# Shaping a nanobody interface against an MqsA family antitoxin

A tyrosine near the target's N terminus offers a binder both an aromatic ring and a hydroxyl group. The site around it includes a neighboring leucine, strand residues and a helix bearing two aspartates. The target is a type II toxin-antitoxin system MqsA family antitoxin from Oscillospiraceae, possibly one domain of it.

Target sequence: MTCYLCNGNYKQSTTTHFVDLKKCMVIVKHVPCWECEQCGEIVYDDAVAERLDAIIKQVAEMMTEIAVVEYTDSKAA

Starting nanobody: ELQLVESGGGLVQAGGSLTVSCAASGFTFSYYAMGWSRQAPGKERELVAYISRTGTTKYEDTVKGRFTISRDNAKNTLYLQMNSLKPEDTAMYYCARLNNAKGDPPYWGQGTQVTVSG

Folding the sequences together gives this model.
Amino acid sequence: MTCYLCNGNYKQSTTTHFVDLKKCMVIVKHVPCWECEQCGEIVYDDAVAERLDAIIKQVAEMMTEIAVVEYTDSKAA
Amino acid sequence: ELQLVESGGGLVQAGGSLTVSCAASGFTFSYYAMGWSRQAPGKERELVAYISRTGTTKYEDTVKGRFTISRDNAKNTLYLQMNSLKPEDTAMYYCARLNNAKGDPPYWGQGTQVTVSG
Repeated sequence: MTCYLCNGNYKQSTTTHFVDLKKCMVIVKHVPCWECEQCGEIVYDDAVAERLDAIIKQVAEMMTEIAVVEYTDSKAA
Repeated sequence: ELQLVESGGGLVQAGGSLTVSCAASGFTFSYYAMGWSRQAPGKERELVAYISRTGTTKYEDTVKGRFTISRDNAKNTLYLQMNSLKPEDTAMYYCARLNNAKGDPPYWGQGTQVTVSG
């Protein structure tokens, strides 16, 4: 697995994902990702991207200006 | 349904400029790194421009300084500005959604033809 930006290798890691929506700001902590060892470029698996989107949409319904939440896998109870 | 629809291709004279665009739908565009690949007849598809989720760009050496990739996450649109075009840039240009580092193949659109005449 070679980084698109450099010749470094990706390793499994976690990251904090920030998104600014019209009605709120959402911070999702400990999102699983691949992180380049050399330059720090972050990429997500498709399953993670879908789950992350679902979490953000659910939190956005709460009518809160800022939300900080933990990434959860639907099977990781 | 996931779709990538390229447009803006055409015939252009050497030294000219052209912008191609890609309309994305069926996925959350802003979560993905994106790229432009091209395939000339008899050649393998090659990634010529990359843009990360956060806007960091990289270019294949033969297009560096001439091509500019950009994205508009509000419009789910990817762009490639091509300047100083050369006949060797003639190819089918594909919008690519780049997958994770696990080696899954990217998603491609149907492509838009760019032809550069000398």

All structures and binding outcomes here come from computation, not from measurement. Numbering runs sequentially along each chain and follows no antibody scheme. Each candidate makes two replacements in the reference, the best nanobody so far, which is initially the starting design.

## The N-terminal loop and the helix

The first candidate combines K to L at position 58 with K to T at position 102, and it ranks far lower. In the reference, K58 of CDR2 lies against target L5 and hydrogen bonds to its backbone, while K102 of CDR3 rests on target W34. The candidate cannot be placed reliably, so its contacts are unknown.

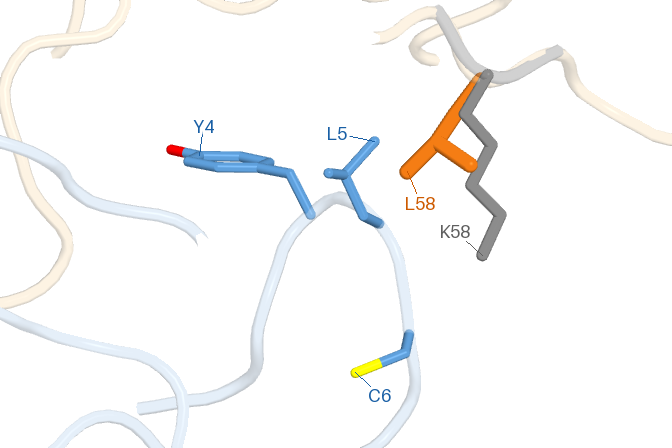
K to L at position 58, overlaid on the reference pose, with the old side chain gray, the new one orange and target Y4, L5 and C6 blue. Only one of the repeated predictions is pictured each time, with dashes for its possible hydrogen bonds; the discussion ignores those that don't recur across predictions.

Y to R at position 31, with S to K at position 52, is predicted to destabilize the complex greatly. Y31 of CDR1 covers target H17, A49, L52 and D53 and hydrogen bonds to that aspartate; S52 of CDR2 only grazes target E41. Arginine may suit the partly nonpolar patch poorly, but there is no dependable pose to support this.

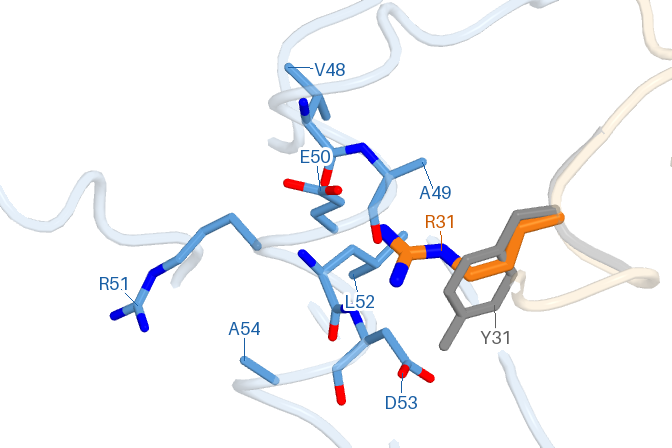
Y to R at position 31, overlaid on the reference pose beside target A49, L52 and D53.

Pairing T to S at position 28 with K to L at position 58 leaves the rank essentially unchanged. Serine preserves the hydroxyl of this CDR1 position and its hydrogen bond to target D53. Binder L58 still meets target L5 but loses the backbone bond, while binder Y31 and Y32 extend their packing. Since leucine is tolerated here, the first candidate may owe its fall to losing K102.

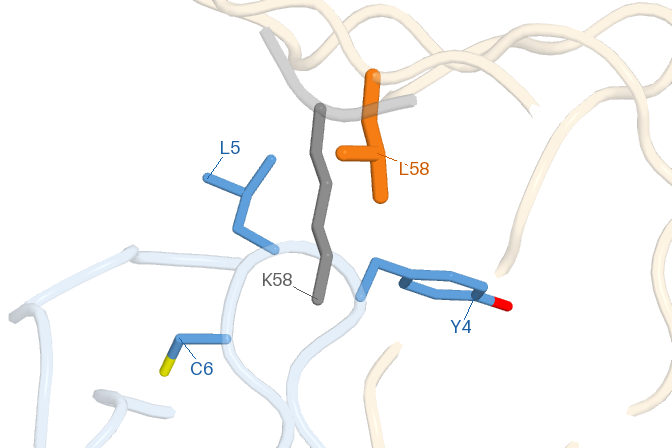
K to L at position 58, near target Y4, L5 and C6.

With T to F at position 56 and K to F at position 58, the nanobody ranks far worse. Both original CDR2 residues touch target L5. Two rigid rings may crowd this loop, although the candidate's placement is too uncertain to tell.

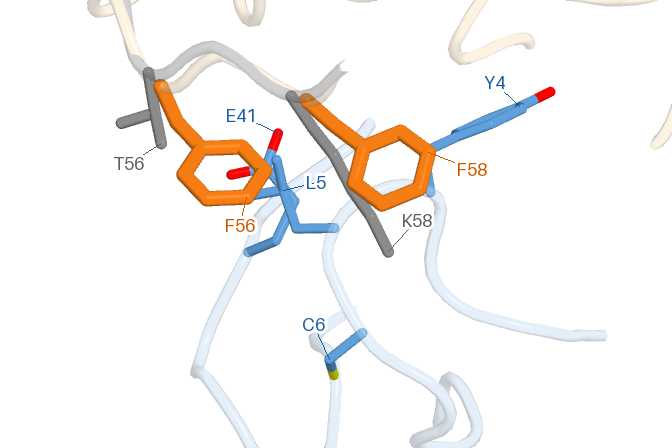
T to F at position 56 and K to F at position 58, overlaid on the reference pose near target Y4, L5, C6 and E41.

Y to I at position 31 plus N to G at position 100 ranks about level with the reference. Binder I31 gives up target H17 and the hydrogen bond to D53, yet fits against Y44, A49, L52 and D53. In CDR3, the loosely engaged asparagine gives way to a glycine that forms a backbone-to-backbone hydrogen bond with target Y44. Gains and losses may cancel.

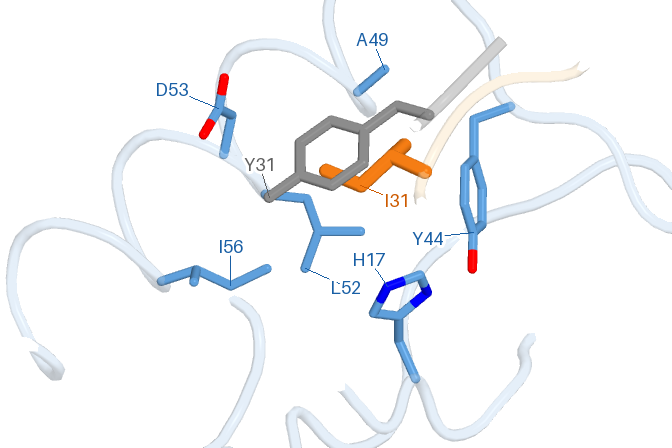
Y to I at position 31, among target H17, Y44, A49, L52 and D53.

## Around target Y4, E41 and D46

Little change in affinity is expected from R to H at position 97 and L to F at position 98, both in CDR3. H97 loses arginine's salt bridge to target D46, but binder N99 gains a hydrogen bond to that aspartate, perhaps compensating. F98 sits against target Y4, as leucine does.

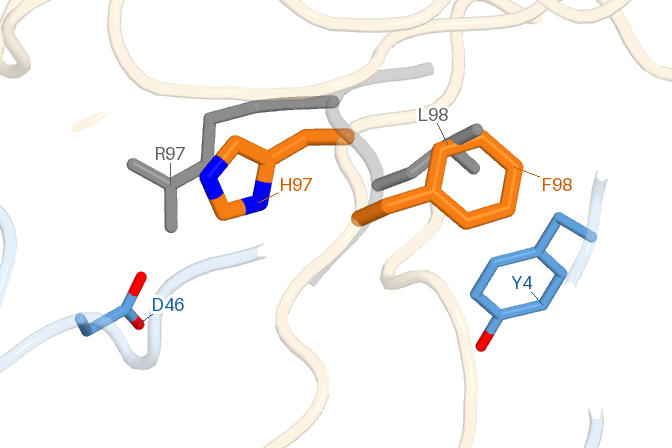
R to H at position 97 and L to F at position 98, with target Y4 and D46.

Y to D at position 32, together with R to K at position 53, is expected to reduce affinity. In the reference, Y32 of CDR1 touches target A49, and R53 of CDR2 lies on target Y44 while hydrogen bonding to the I42 backbone. The new pose is uncertain; repulsion between the added aspartate and the acidic helix is one possible cause.

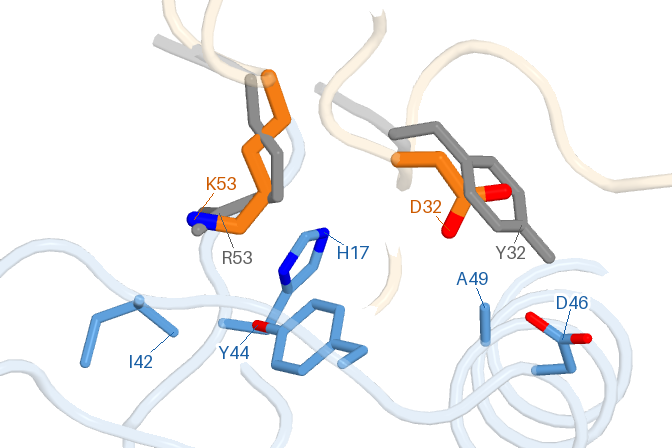
Y to D at position 32 and R to K at position 53, near target I42, Y44, D46 and A49.

A candidate carrying Y to Q at position 50 and S to G at position 52 ranks lower. Y50 of CDR2 does two jobs, covering target Y4 and L5 and hydrogen bonding to E41. Glutamine lacks that broad ring, and glycine may loosen the loop, but no trustworthy pose emerges to test either idea.

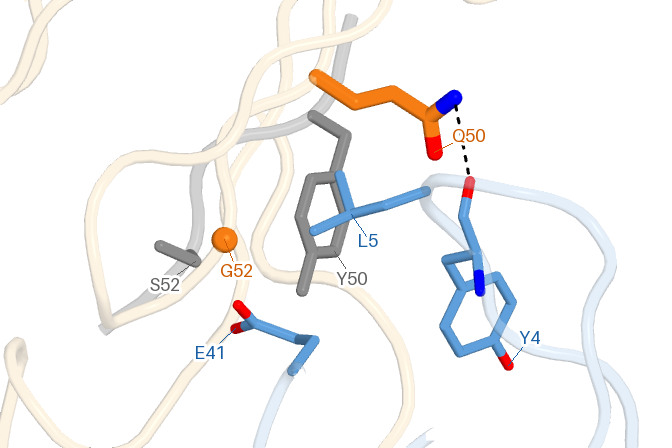
Y to Q at position 50 and S to G at position 52, with target Y4, L5 and E41.

Y to H at position 32 and L to V at position 98 hardly move the ranking. Binder H32 only brushes target D46 and A49. Binder V98 keeps the contact with target Y4, which also gains framework L47 and CDR3 N100 as neighbors, so a smaller nonpolar residue appears acceptable here.

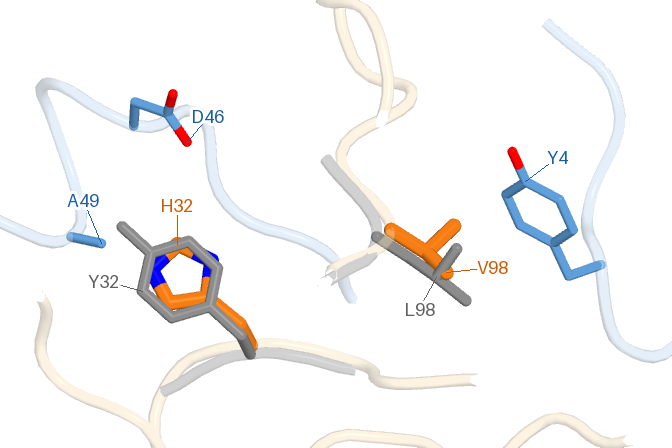
Y to H at position 32 and L to V at position 98, with target Y4, D46 and A49.

## CDR1 and the helix face

Y to H at position 31, combined with K to M at position 58, is predicted to destabilize the complex. Histidine offers the helix less nonpolar surface, and methionine's side chain cannot donate lysine's hydrogen bond to target L5. Either could matter, but the modelled placement is unreliable.

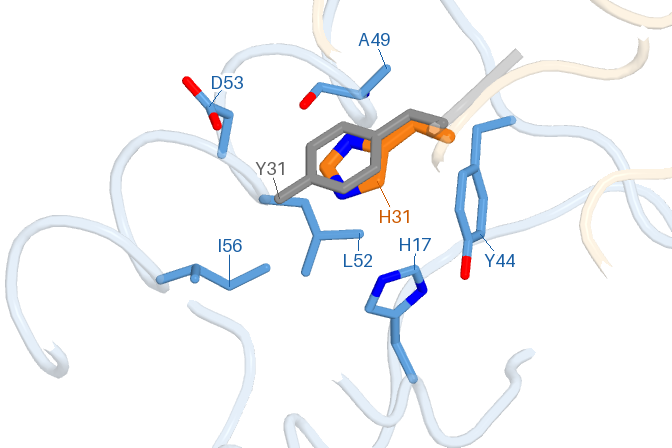
Y to H at position 31, near target H17, A49, L52 and D53.

When Y to I at position 31 accompanies N to S at position 99, the rank stays about the same. Binder I31 now touches target H17 and A49, while position 99 in CDR3 makes only glancing contacts before and after. The tyrosine's hydrogen bond to target D53 again seems dispensable.

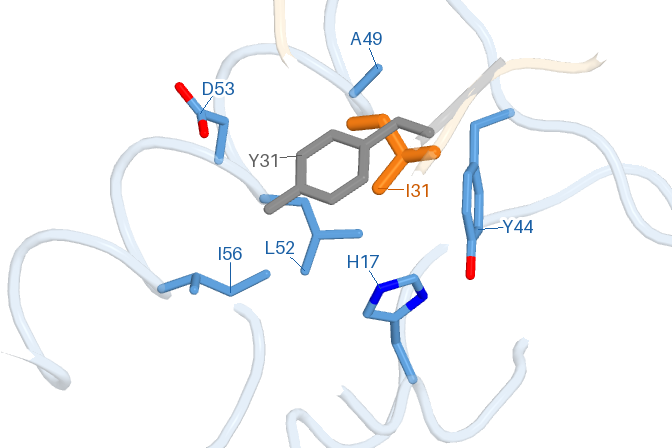
Y to I at position 31, beside target H17, A49, L52 and D53.

Y to K at position 32 with S to K at position 52 has little predicted effect on affinity. Binder K32 trades contact with target A49 for a salt bridge to D46 and a bond to the Y44 backbone. Binder K52 reaches target L5 and pairs with E41. These gains may be offset, because binder T28 and Y50 lose their hydrogen bonds and T56 leaves target L5. The tolerance of K52 also casts suspicion on R31 in the second candidate.

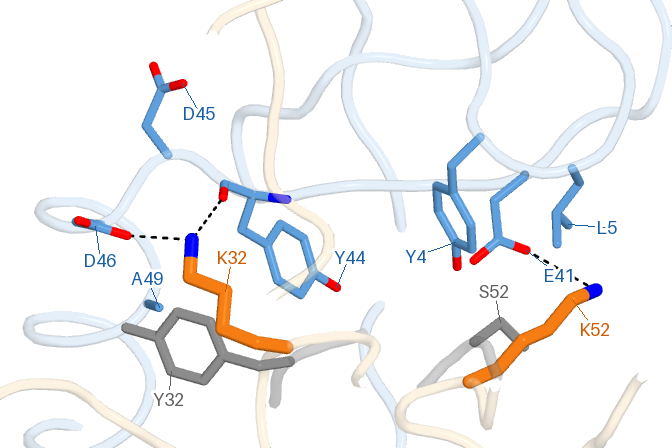
Y to K at position 32 and S to K at position 52, with target L5, E41, Y44 and D46.

Y to L at position 31, joined by N to G at position 99, ranks higher. Binder L31 settles against target A49 and L52, a nonpolar match with no hydrogen bond to D53. The backbone of G99 bonds to target Y4, which asparagine only skims, and binder D104 now meets target D46 and bonds to its backbone. Either replacement may be responsible, and both pass into the new reference.

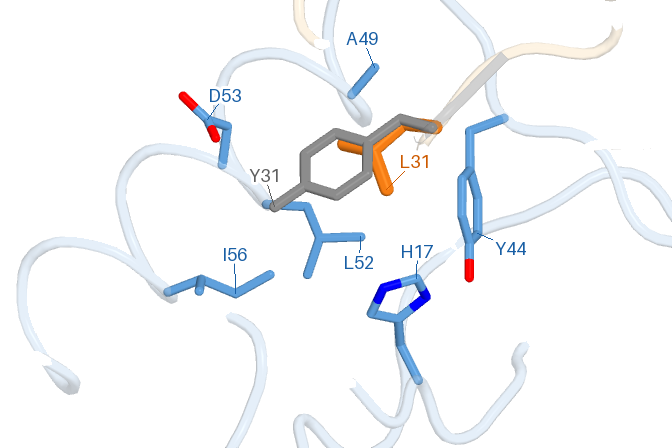
Y to L at position 31, with target H17, A49, L52 and D53.

## The target's E41 to D46 stretch

T to E at position 28 and T to R at position 56 are together expected to enhance affinity. Binder R56 keeps threonine's contact with target L5 and adds a salt bridge to E41. Binder E28 still touches target D53, but a hydrogen bond gives way to a close approach of like charges. Binder Y32 and K58 also lose hydrogen bonds, and R53 loses packing against target I42. The salt bridge plausibly outweighs these costs, and this candidate becomes the reference.

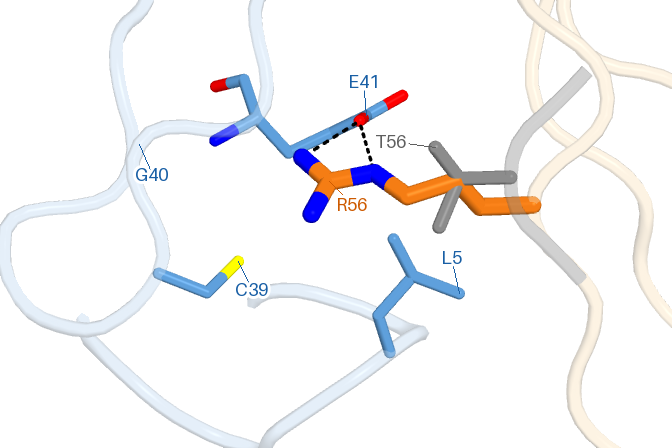
T to R at position 56, near target L5, C39 and E41.

R to W at position 56 plus A to R at position 101 ranks far lower. Binder W56 retains target L5 but cannot form the salt bridge to E41. In CDR3, R101 turns alanine's simple contact with target D45 into a salt bridge and reaches M1, while binder D104 loses its hold on target D46. A new ion pair apparently need not repay losses elsewhere.

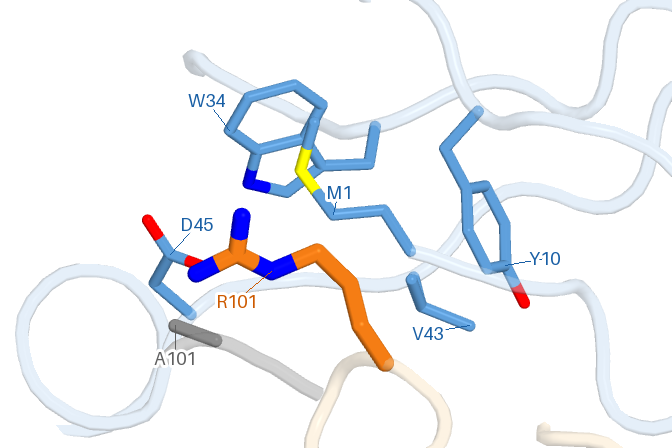
A to R at position 101, with the reference binder overlaid on the new pose near target M1, W34 and D45.

Y to H at position 32, this time with N to G at position 100, is predicted to stabilize the complex. Binder H32 keeps tyrosine's contacts with target D46 and A49. Binder G100 gives up target V43 and still bonds to the Y44 backbone, doing so through its own main chain. Binder A101 shifts from target D45 to Y10 and W34, and binder K102 also meets W34. Glycine's flexibility may allow this shift, although neither replacement raised the rank in its earlier pairing. Both enter the reference.

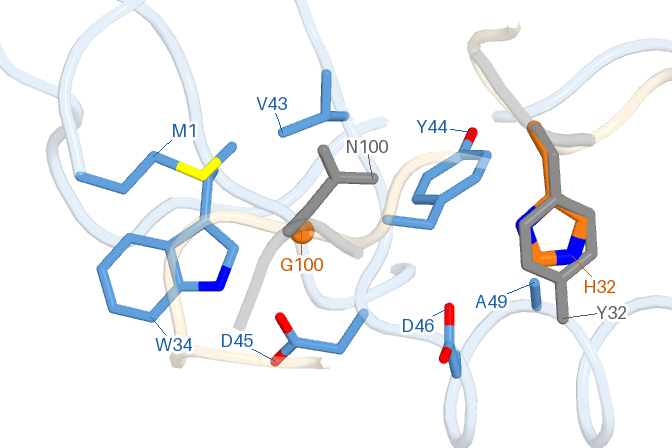
Y to H at position 32 and N to G at position 100, with target W34, V43, Y44, D46 and A49.

Y to I at position 50 and S to M at position 52 yield a roughly equal rank, and the reference stands. Binder I50 keeps target Y4 but loses L5 and the bond to E41. Compensation seems likely, since the longer M52 reaches all three and binder T54 supplies a hydrogen bond to target E41.

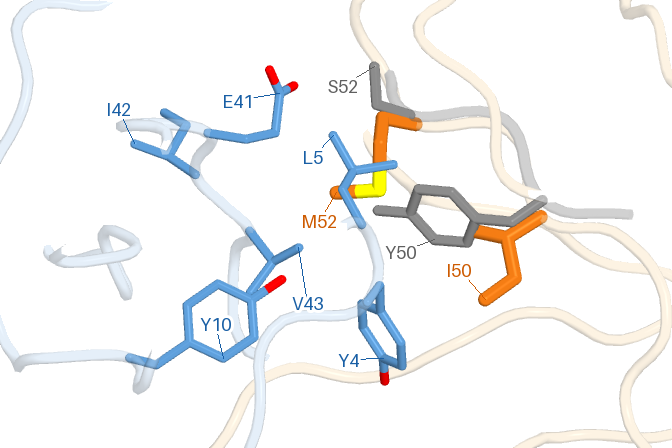
Y to I at position 50 and S to M at position 52, near target Y4, L5 and E41.

Y to E at position 50, with D to G at position 104, is expected to reduce affinity sharply. Binder E50 still touches target Y4, but loses L5 and the bond to E41 while bringing negative charge to an acidic site. In CDR3, G104 makes no lasting contact where aspartate holds target D46, and binder H32 and L47 lose their packing too. The two replacements' effects cannot be separated.

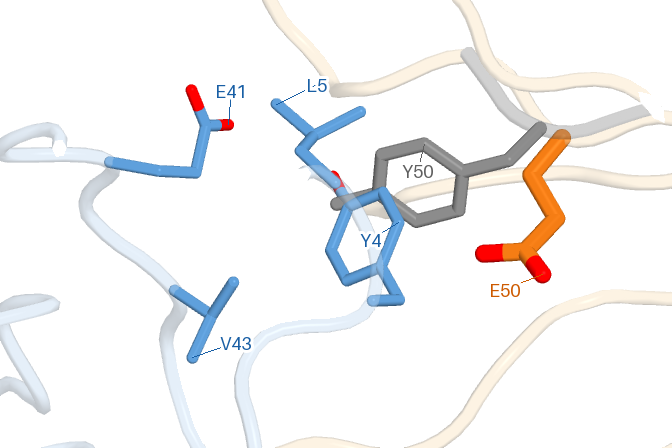
Y to E at position 50, with target Y4, L5, E41 and V43.

## The whole interface

The best design carries E28, L31, H32, R56, G99 and G100. It ranks far better than the start, and its interface is predicted with confidence.

Final sequence: ELQLVESGGGLVQAGGSLTVSCAASGFEFSLHAMGWSRQAPGKERELVAYISRTGRTKYEDTVKGRFTISRDNAKNTLYLQMNSLKPEDTAMYYCARLGGAKGDPPYWGQGTQVTVSG

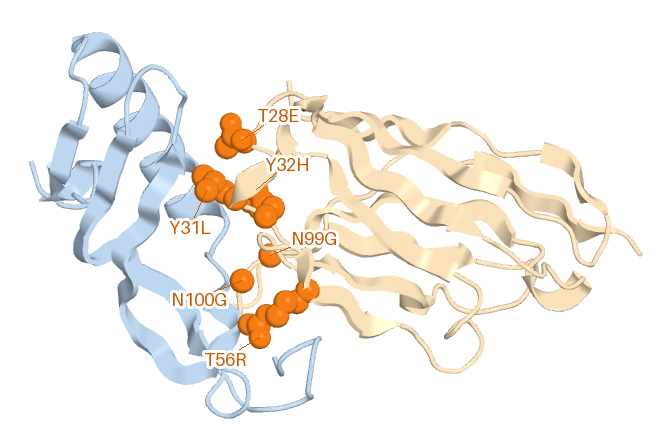
The final complex, with the target pale blue, the binder pale orange and side chains that differ from the start as orange spheres.

At target Y4 and L5, the predictions favor nonpolar cover, supplied by binder L47, Y50 and L98 and the long side chains of R56 and K58. They also favor polar partners for target E41, here binder Y50 and R56. On the helix, they favor an aliphatic residue at binder position 31 against target A49 and L52, with binder H32, R97 and D104 gathered around target D46. In CDR3, the preferred design has glycines at positions 99 and 100, a backbone bond to target Y44, and A101 and K102 against target W34.

The predictions disfavor candidates with arginine or histidine at binder position 31, acidic residues at 32 or 50, or aromatic rings at 56, as well as those that remove K102 or D104, or lose Y50 without replacing its contacts. Because every replacement comes with a partner, these preferences are inferences from combinations, and a retained residue such as E28 may simply be tolerated.